Mutating a minibinder against a Mahella Se/S carrier protein-like domain

The target is the putative Se/S carrier protein-like domain-containing protein from Mahella.

Target sequence: MMDRVVVVRSRQQAFALENYLFSRGIKAAIASTPVGLGKGCSLSLWFYAKDTSLVASAIKALGIEIIGIYQKDNLNRWFKVSY

Starting binder: NGYKSSYIEKTVIIDGKEVILFVNLRVREDSPTEAKAHVVVENLNDGQLKLVTVDIDPNLPFDVEFEFQGSKYRATIRKVGDTFEADLEQLSPN

Structure prediction before any mutation:
Amino acid sequence: MMDRVVVVRSRQQAFALENYLFSRGIKAAIASTPVGLGKGCSLSLWFYAKDTSLVASAIKALGIEIIGIYQKDNLNRWFKVSY
Amino acid sequence: NGYKSSYIEKTVIIDGKEVILFVNLRVREDSPTEAKAHVVVENLNDGQLKLVTVDIDPNLPFDVEFEFQGSKYRATIRKVGDTFEADLEQLSPN
């Protein structure tokens, strides 16, 4: 299950990131940003936690400024993760 | 990378509501009649959205119909030069 989300600043950023990951065979999906995450685009990029370093590298390679990467805790709250 | 992407984003007023239409078009460079369109419709008042993904030939006019928040919509996509245009209309009110 995809358990991490990149909260981006625009719909273009989400698709640019997805396109980059797709071309490298890294599974990711565009979907609604979880309710309750602060400001950011209503679309986010969802991915598997195991791929976080690869996703972080993609963000750096694309030179995009994101809001953050988040993961759900055991109380169903989203928390920002280091990357 | 084998693909080329382009997008359009516009705000439309439908039934007194501001709605975002966003379309991402991803075309295979080695087969340019094969593309994937990601159509996003977002209600700006509540942040709810619908994403519809379809495979299309980007050189032909294309319609996609879908339901969102109890209403039926049609997004139209057509080639214009080296880019494309997209429009959104409501087919049935809620």

All structures and binding outcomes here come from computer prediction, not from measurement.

What happens when the binder takes S5N, I20L and F22W? Its S5, on strand 1, hydrogen-bonds to target N19; on strand 2, I20 rests against target R11, and F22 against target R11, Q12 and F15. The mutant ranks far worse, with no reliable binding pose, so the starting sequence remains the working design. Tryptophan may be too bulky for its slot, though any of the mutations could be responsible.

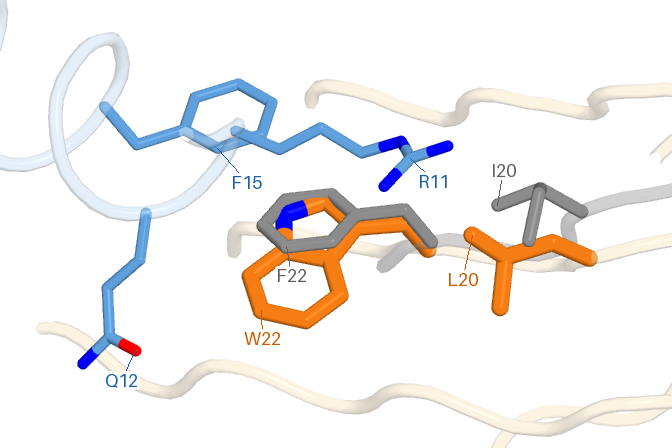
F22W and I20L beside target R11, Q12 and F15, with old side chains gray, new ones orange and target residues blue. Here and below, any dashes link polar atoms that lie close in one sampled model; the text counts only contacts that most of the models share.

How do N1D, S5I and H38T fare? The binder's terminal N1 touches target S23, S5 bonds to target N19, and H38 on strand 3 lies against target F15. This mutant ranks better and becomes the working design. D1 only grazes target S23, I5 packs against target N19, and T38 still meets target F15. Binder Y7 gains a hydrogen bond to the target's A16 backbone, N24 gains one to target N19, and L51 reaches target L43. Isoleucine and threonine both favor strands and may steady the sheet, but their effects cannot be separated.

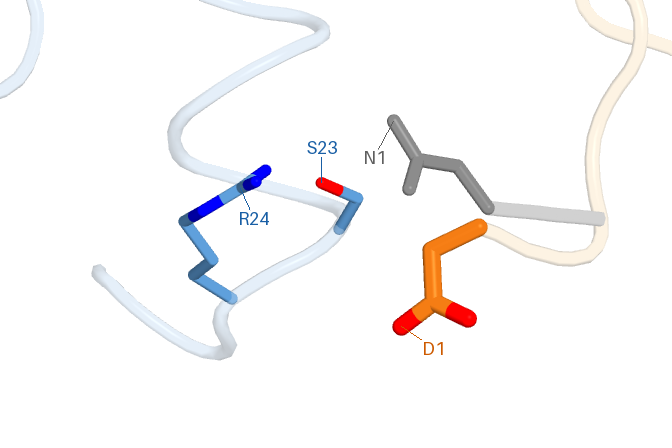
N1D with target S23 and R24.

What about E9N, E42Y and L51Y? Binder E9 (strand 1) and E42 (strand 3) form salt bridges with target R11, and E42 also hydrogen-bonds to target S42. L51, on strand 4, touches target I30 and L43. The result is expected to be a much weaker binder. No dependable pose emerges, plausibly because the arginine loses its acidic partners.

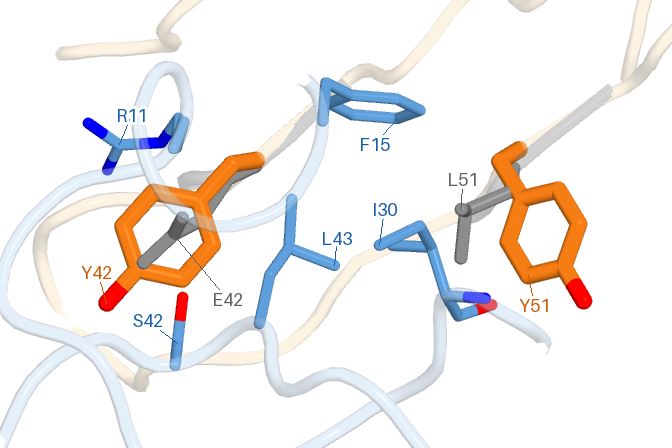
E42Y and L51Y, superimposed on the earlier pose, with target R11, I30, S42 and L43.

What do F22A, R26E and L44K do? Binder F22 covers target R11, Q12 and F15, while loop residue L44 brushes target R11. R26, on strand 2, pairs with target E18, hydrogen-bonds to target N19 and leans on the target's own F22. The mutant ranks far worse. A22 scarcely reaches target R11, K44 makes no lasting contact, and E26 touches target N19 but puts negative charge beside target E18. Lost packing and repulsion probably outweigh a new salt bridge from binder K36 to that glutamate.

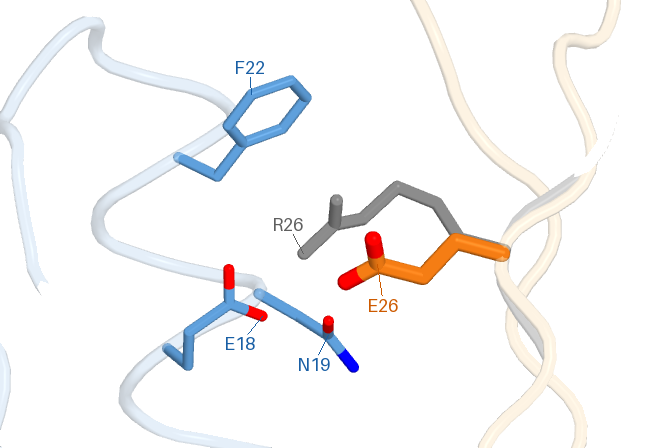
R26E with target E18, N19 and F22.

How does the design respond to I5V, R26H and L51V? Binder I5 touches target N19, R26 engages target E18, N19 and F22, and L51 meets target I30 and L43. A much weaker binder is expected. V5 and H26 keep contact with target N19, and binder T38 now hydrogen-bonds to target E18. However, the salt bridge is gone, V51 misses target L43, and binder Y7 leaves target Q12. The shorter side chains likely lack the necessary reach.

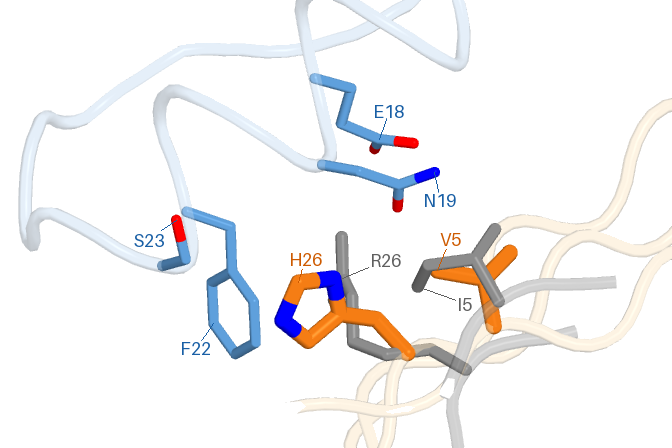
R26H and I5V with target E18, N19, F22 and S23.

What follows from Y7M, F22P and E42D? Binder Y7, on strand 1, packs against target Q12 and A16 and hydrogen-bonds to the A16 backbone and N19. Binder F22 sits on target R11, Q12 and F15, and E42 holds target R11 and S42. This combination ranks far worse and has no trustworthy pose. Proline lacks the backbone NH used in strand pairing, so the sheet itself may suffer.

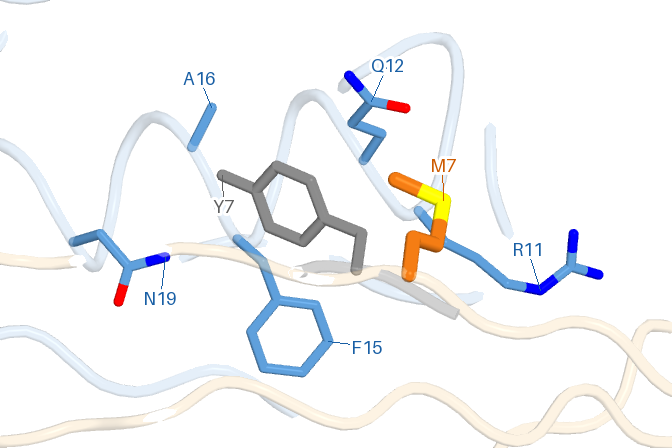
Y7M, overlaid on the earlier pose, with target Q12, F15, A16 and N19.

Where do Y7H, I20T and L51K lead? Binder Y7 lies along target Q12, A16 and N19, I20 against target R11, and L51 against target I30 and L43. The mutant is expected to bind much more weakly, and its placement is uncertain. A charged lysine is probably a poor match for that hydrophobic patch.

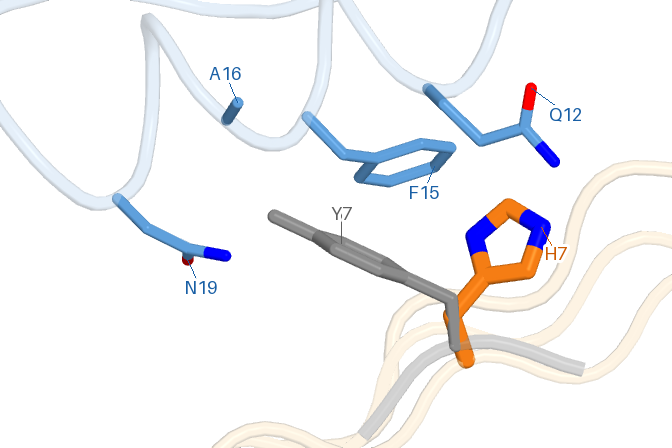
Y7H with target Q12, F15, A16 and N19.

What is the effect of Y7Q, N24D and L49M? Binder Y7 spans target Q12, A16 and N19; N24, on strand 2, touches target F15 and bonds to target N19; L49, on strand 4, rests on target S42 and L43. The ranking is far worse. M49 preserves its contacts, but Q7 retains only target Q12, D24 only target F15, and binder L51 loses target I30. The vanished hydrogen bonds to target N19 may explain part of the drop.

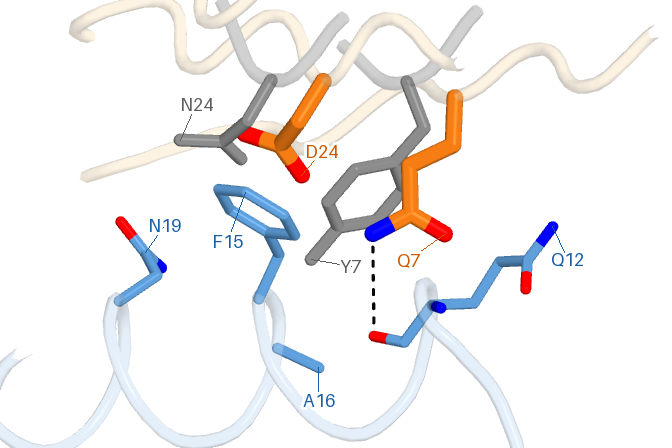
Y7Q and N24D with target Q12, F15, A16 and N19.

How do Y7F, V40I and L49F compare? Binder Y7 contacts target Q12, A16 and N19, V40 on strand 3 meets target F15 and L43, and L49 meets target S42 and L43. They rank far worse, with no credible pose. Phenylalanine lacks tyrosine's hydrogen-bonding hydroxyl, and the larger residues at 40 and 49 may crowd target L43.

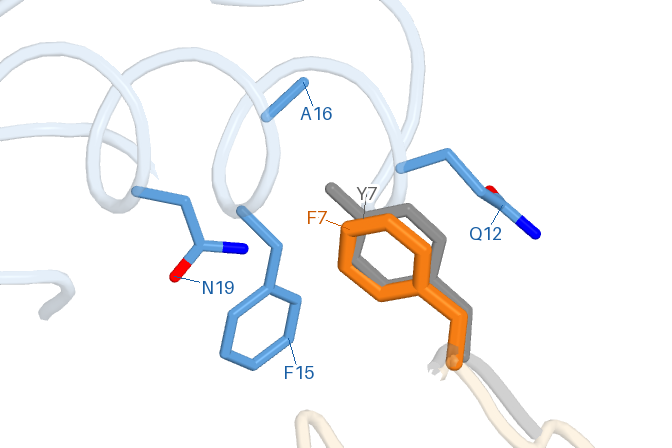
Y7F with target Q12, F15, A16 and N19.

What comes of I20M, R26N and L49M? Binder I20 touches target R11, R26 reaches target E18, N19 and F22, and L49 lies on target S42 and L43. Much weaker binding is expected, and the model cannot place the binder reliably. Methionine at 49 kept its contacts earlier, so suspicion falls more on the other mutations, especially the short, neutral N26.

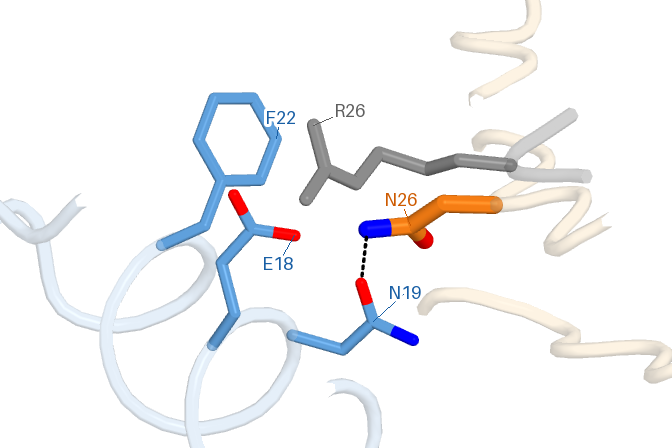
R26N with target E18, N19 and F22.

What if the binder carries N24Q, R26G and L44F? Its N24 meets target F15 and N19, R26 holds target E18, N19 and F22, and L44 grazes target R11. It ranks far worse, without a convincing pose. Glycine removes the arginine's side-chain contacts and may also loosen the strand.

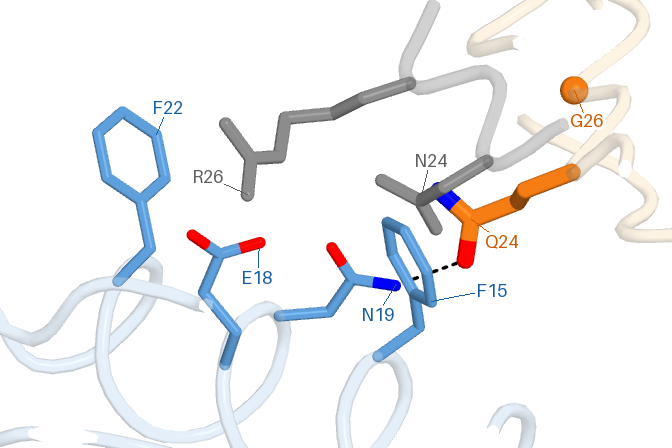
N24Q and R26G with target F15, E18, N19 and F22.

How do Y3K, E42R and L49F play out? Binder Y3, on strand 1, packs against target F22, E42 pairs with target R11 and S42, and L49 touches target S42 and L43. The expectation is a much weaker binder. No pose is well supported, perhaps because R42 would repel target R11.

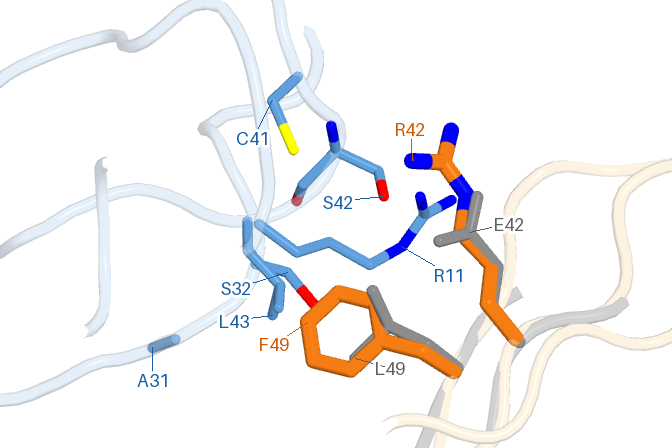
L49F and E42R, placed on the earlier pose, with target R11, S42 and L43.

What results from Y7R, E9L and K72L? Binder Y7 contacts target Q12, A16 and N19, E9 pairs with target R11, and K72 on strand 6 has no stable target contact. This mutant ranks far worse, and its pose is unresolved. Removing an acid and adding a positive charge near target R11 is a likely cause.

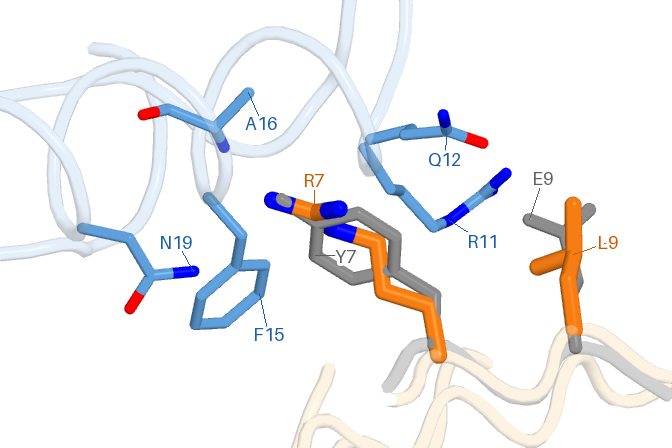
Y7R and E9L, set on the earlier pose, with target R11, Q12, A16 and N19.

What changes with I20M, R26G and E42G? Binder I20 and E42 contact target R11, E42 also bonds to target S42, and R26 engages target E18, N19 and F22. The mutant is expected to be a far weaker binder. It adopts a different pose, where M20 and G42 make no lasting contact and G26 just skims target F15. The lost salt bridges probably helped fix the original orientation.

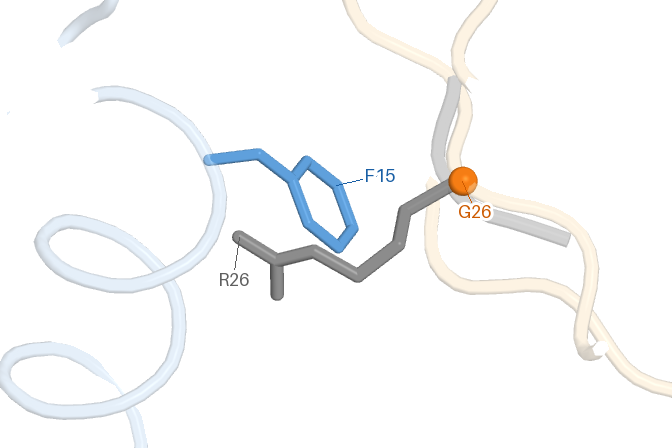
R26G with target F15, the old binder superimposed on the new pose.

How does the binder do with I5V, I8S and R26W? Its I5 touches target N19, I8 on strand 1 has no regular target contact, and R26 meets target E18, N19 and F22. It ranks far worse and lacks a reliable pose. Tryptophan offers bulk but no charge for target E18, and serine may weaken the strand.

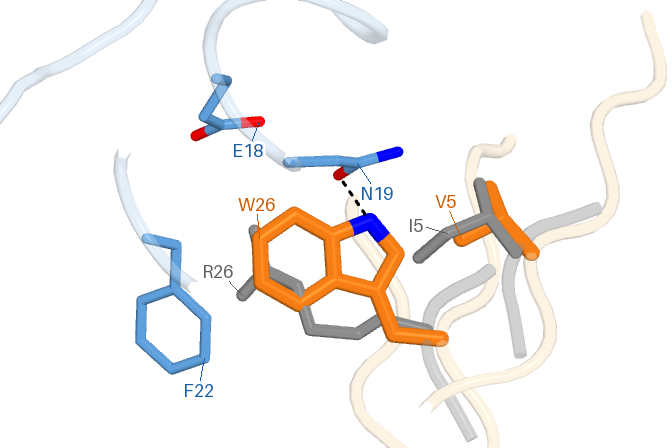
R26W and I5V with target E18, N19 and F22.

What should be expected of D1Y, F22L and R26H? Binder D1 grazes target S23, binder F22 covers target R11, Q12 and F15, and R26 reaches target E18, N19 and F22. The model points to much weaker binding, with no clear pose. Leucine lacks the broad aromatic face, and histidine, as seen earlier, probably cannot replace the salt bridge.

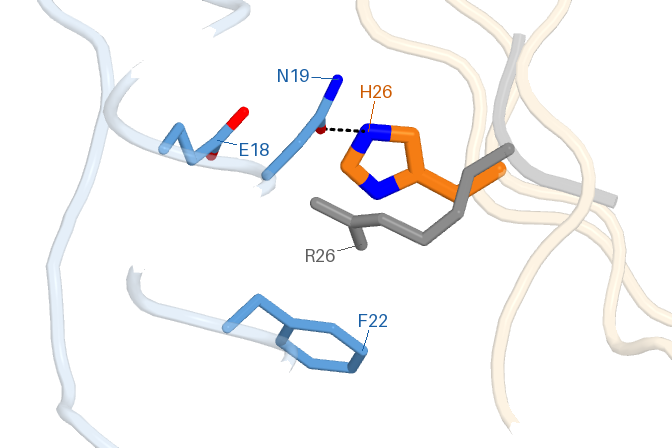
R26H with target E18, N19 and F22.

What happens with T11V, K36E and K72L? Binder T11, K36 and K72, on strands 1, 3 and 6, have no persistent target contacts. The mutant ranks better and becomes the working design. The new side chains make no lasting contacts either, and binder Y7 loses its bond to the target's A16 backbone. The contacts do not explain the gain; a steadier fold is one possibility.

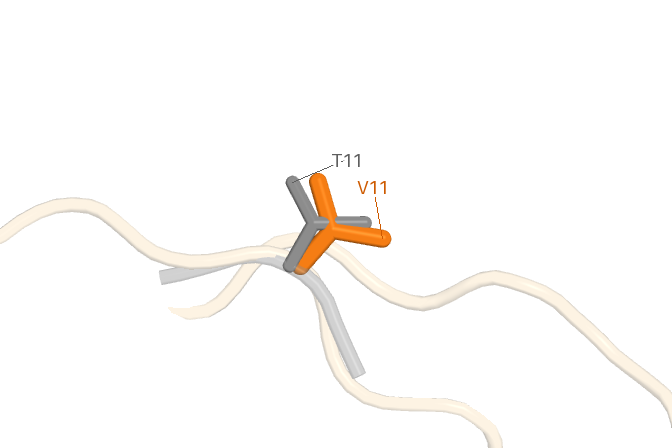
T11V, with no target residue near enough to be drawn.

This design is the best overall, carrying N1D, S5I, T11V, K36E, H38T and K72L. It ranks far better than the start, and its interface is predicted with confidence.

Final binder: DGYKISYIEKVVIIDGKEVILFVNLRVREDSPTEAEATVVVENLNDGQLKLVTVDIDPNLPFDVEFEFQGSLYRATIRKVGDTFEADLEQLSPN

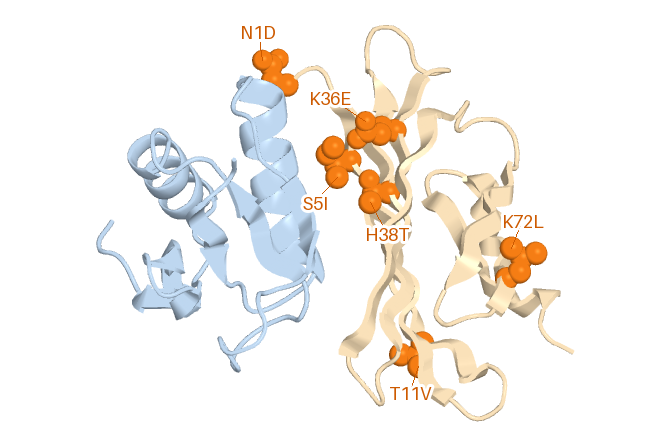
The final complex, with the target pale blue, the binder pale orange and side chains that differ from the start as orange spheres.

The predictions favor a sheet that surrounds target R11 with binder acids E9 and E42 and nonpolar I20, and covers target F15 with binder F22, N24, T38 and V40. They favor a long, positive R26 for target E18, with R26 and N24 hydrogen-bonding to target N19 and I5 packing against it. Aromatic binder Y3 and Y7 suit target F22 and Q12 respectively, while leucines 49 and 51 suit the patch around target I30 and L43.

They disfavor like charges facing target R11 or E18, proline or glycine in the contact strands, and resizing the central hydrophobic residues. Every mutant altering binder Y7, F22, R26 or E42 ranks far worse, although each carries other mutations too, so no position's importance is established alone.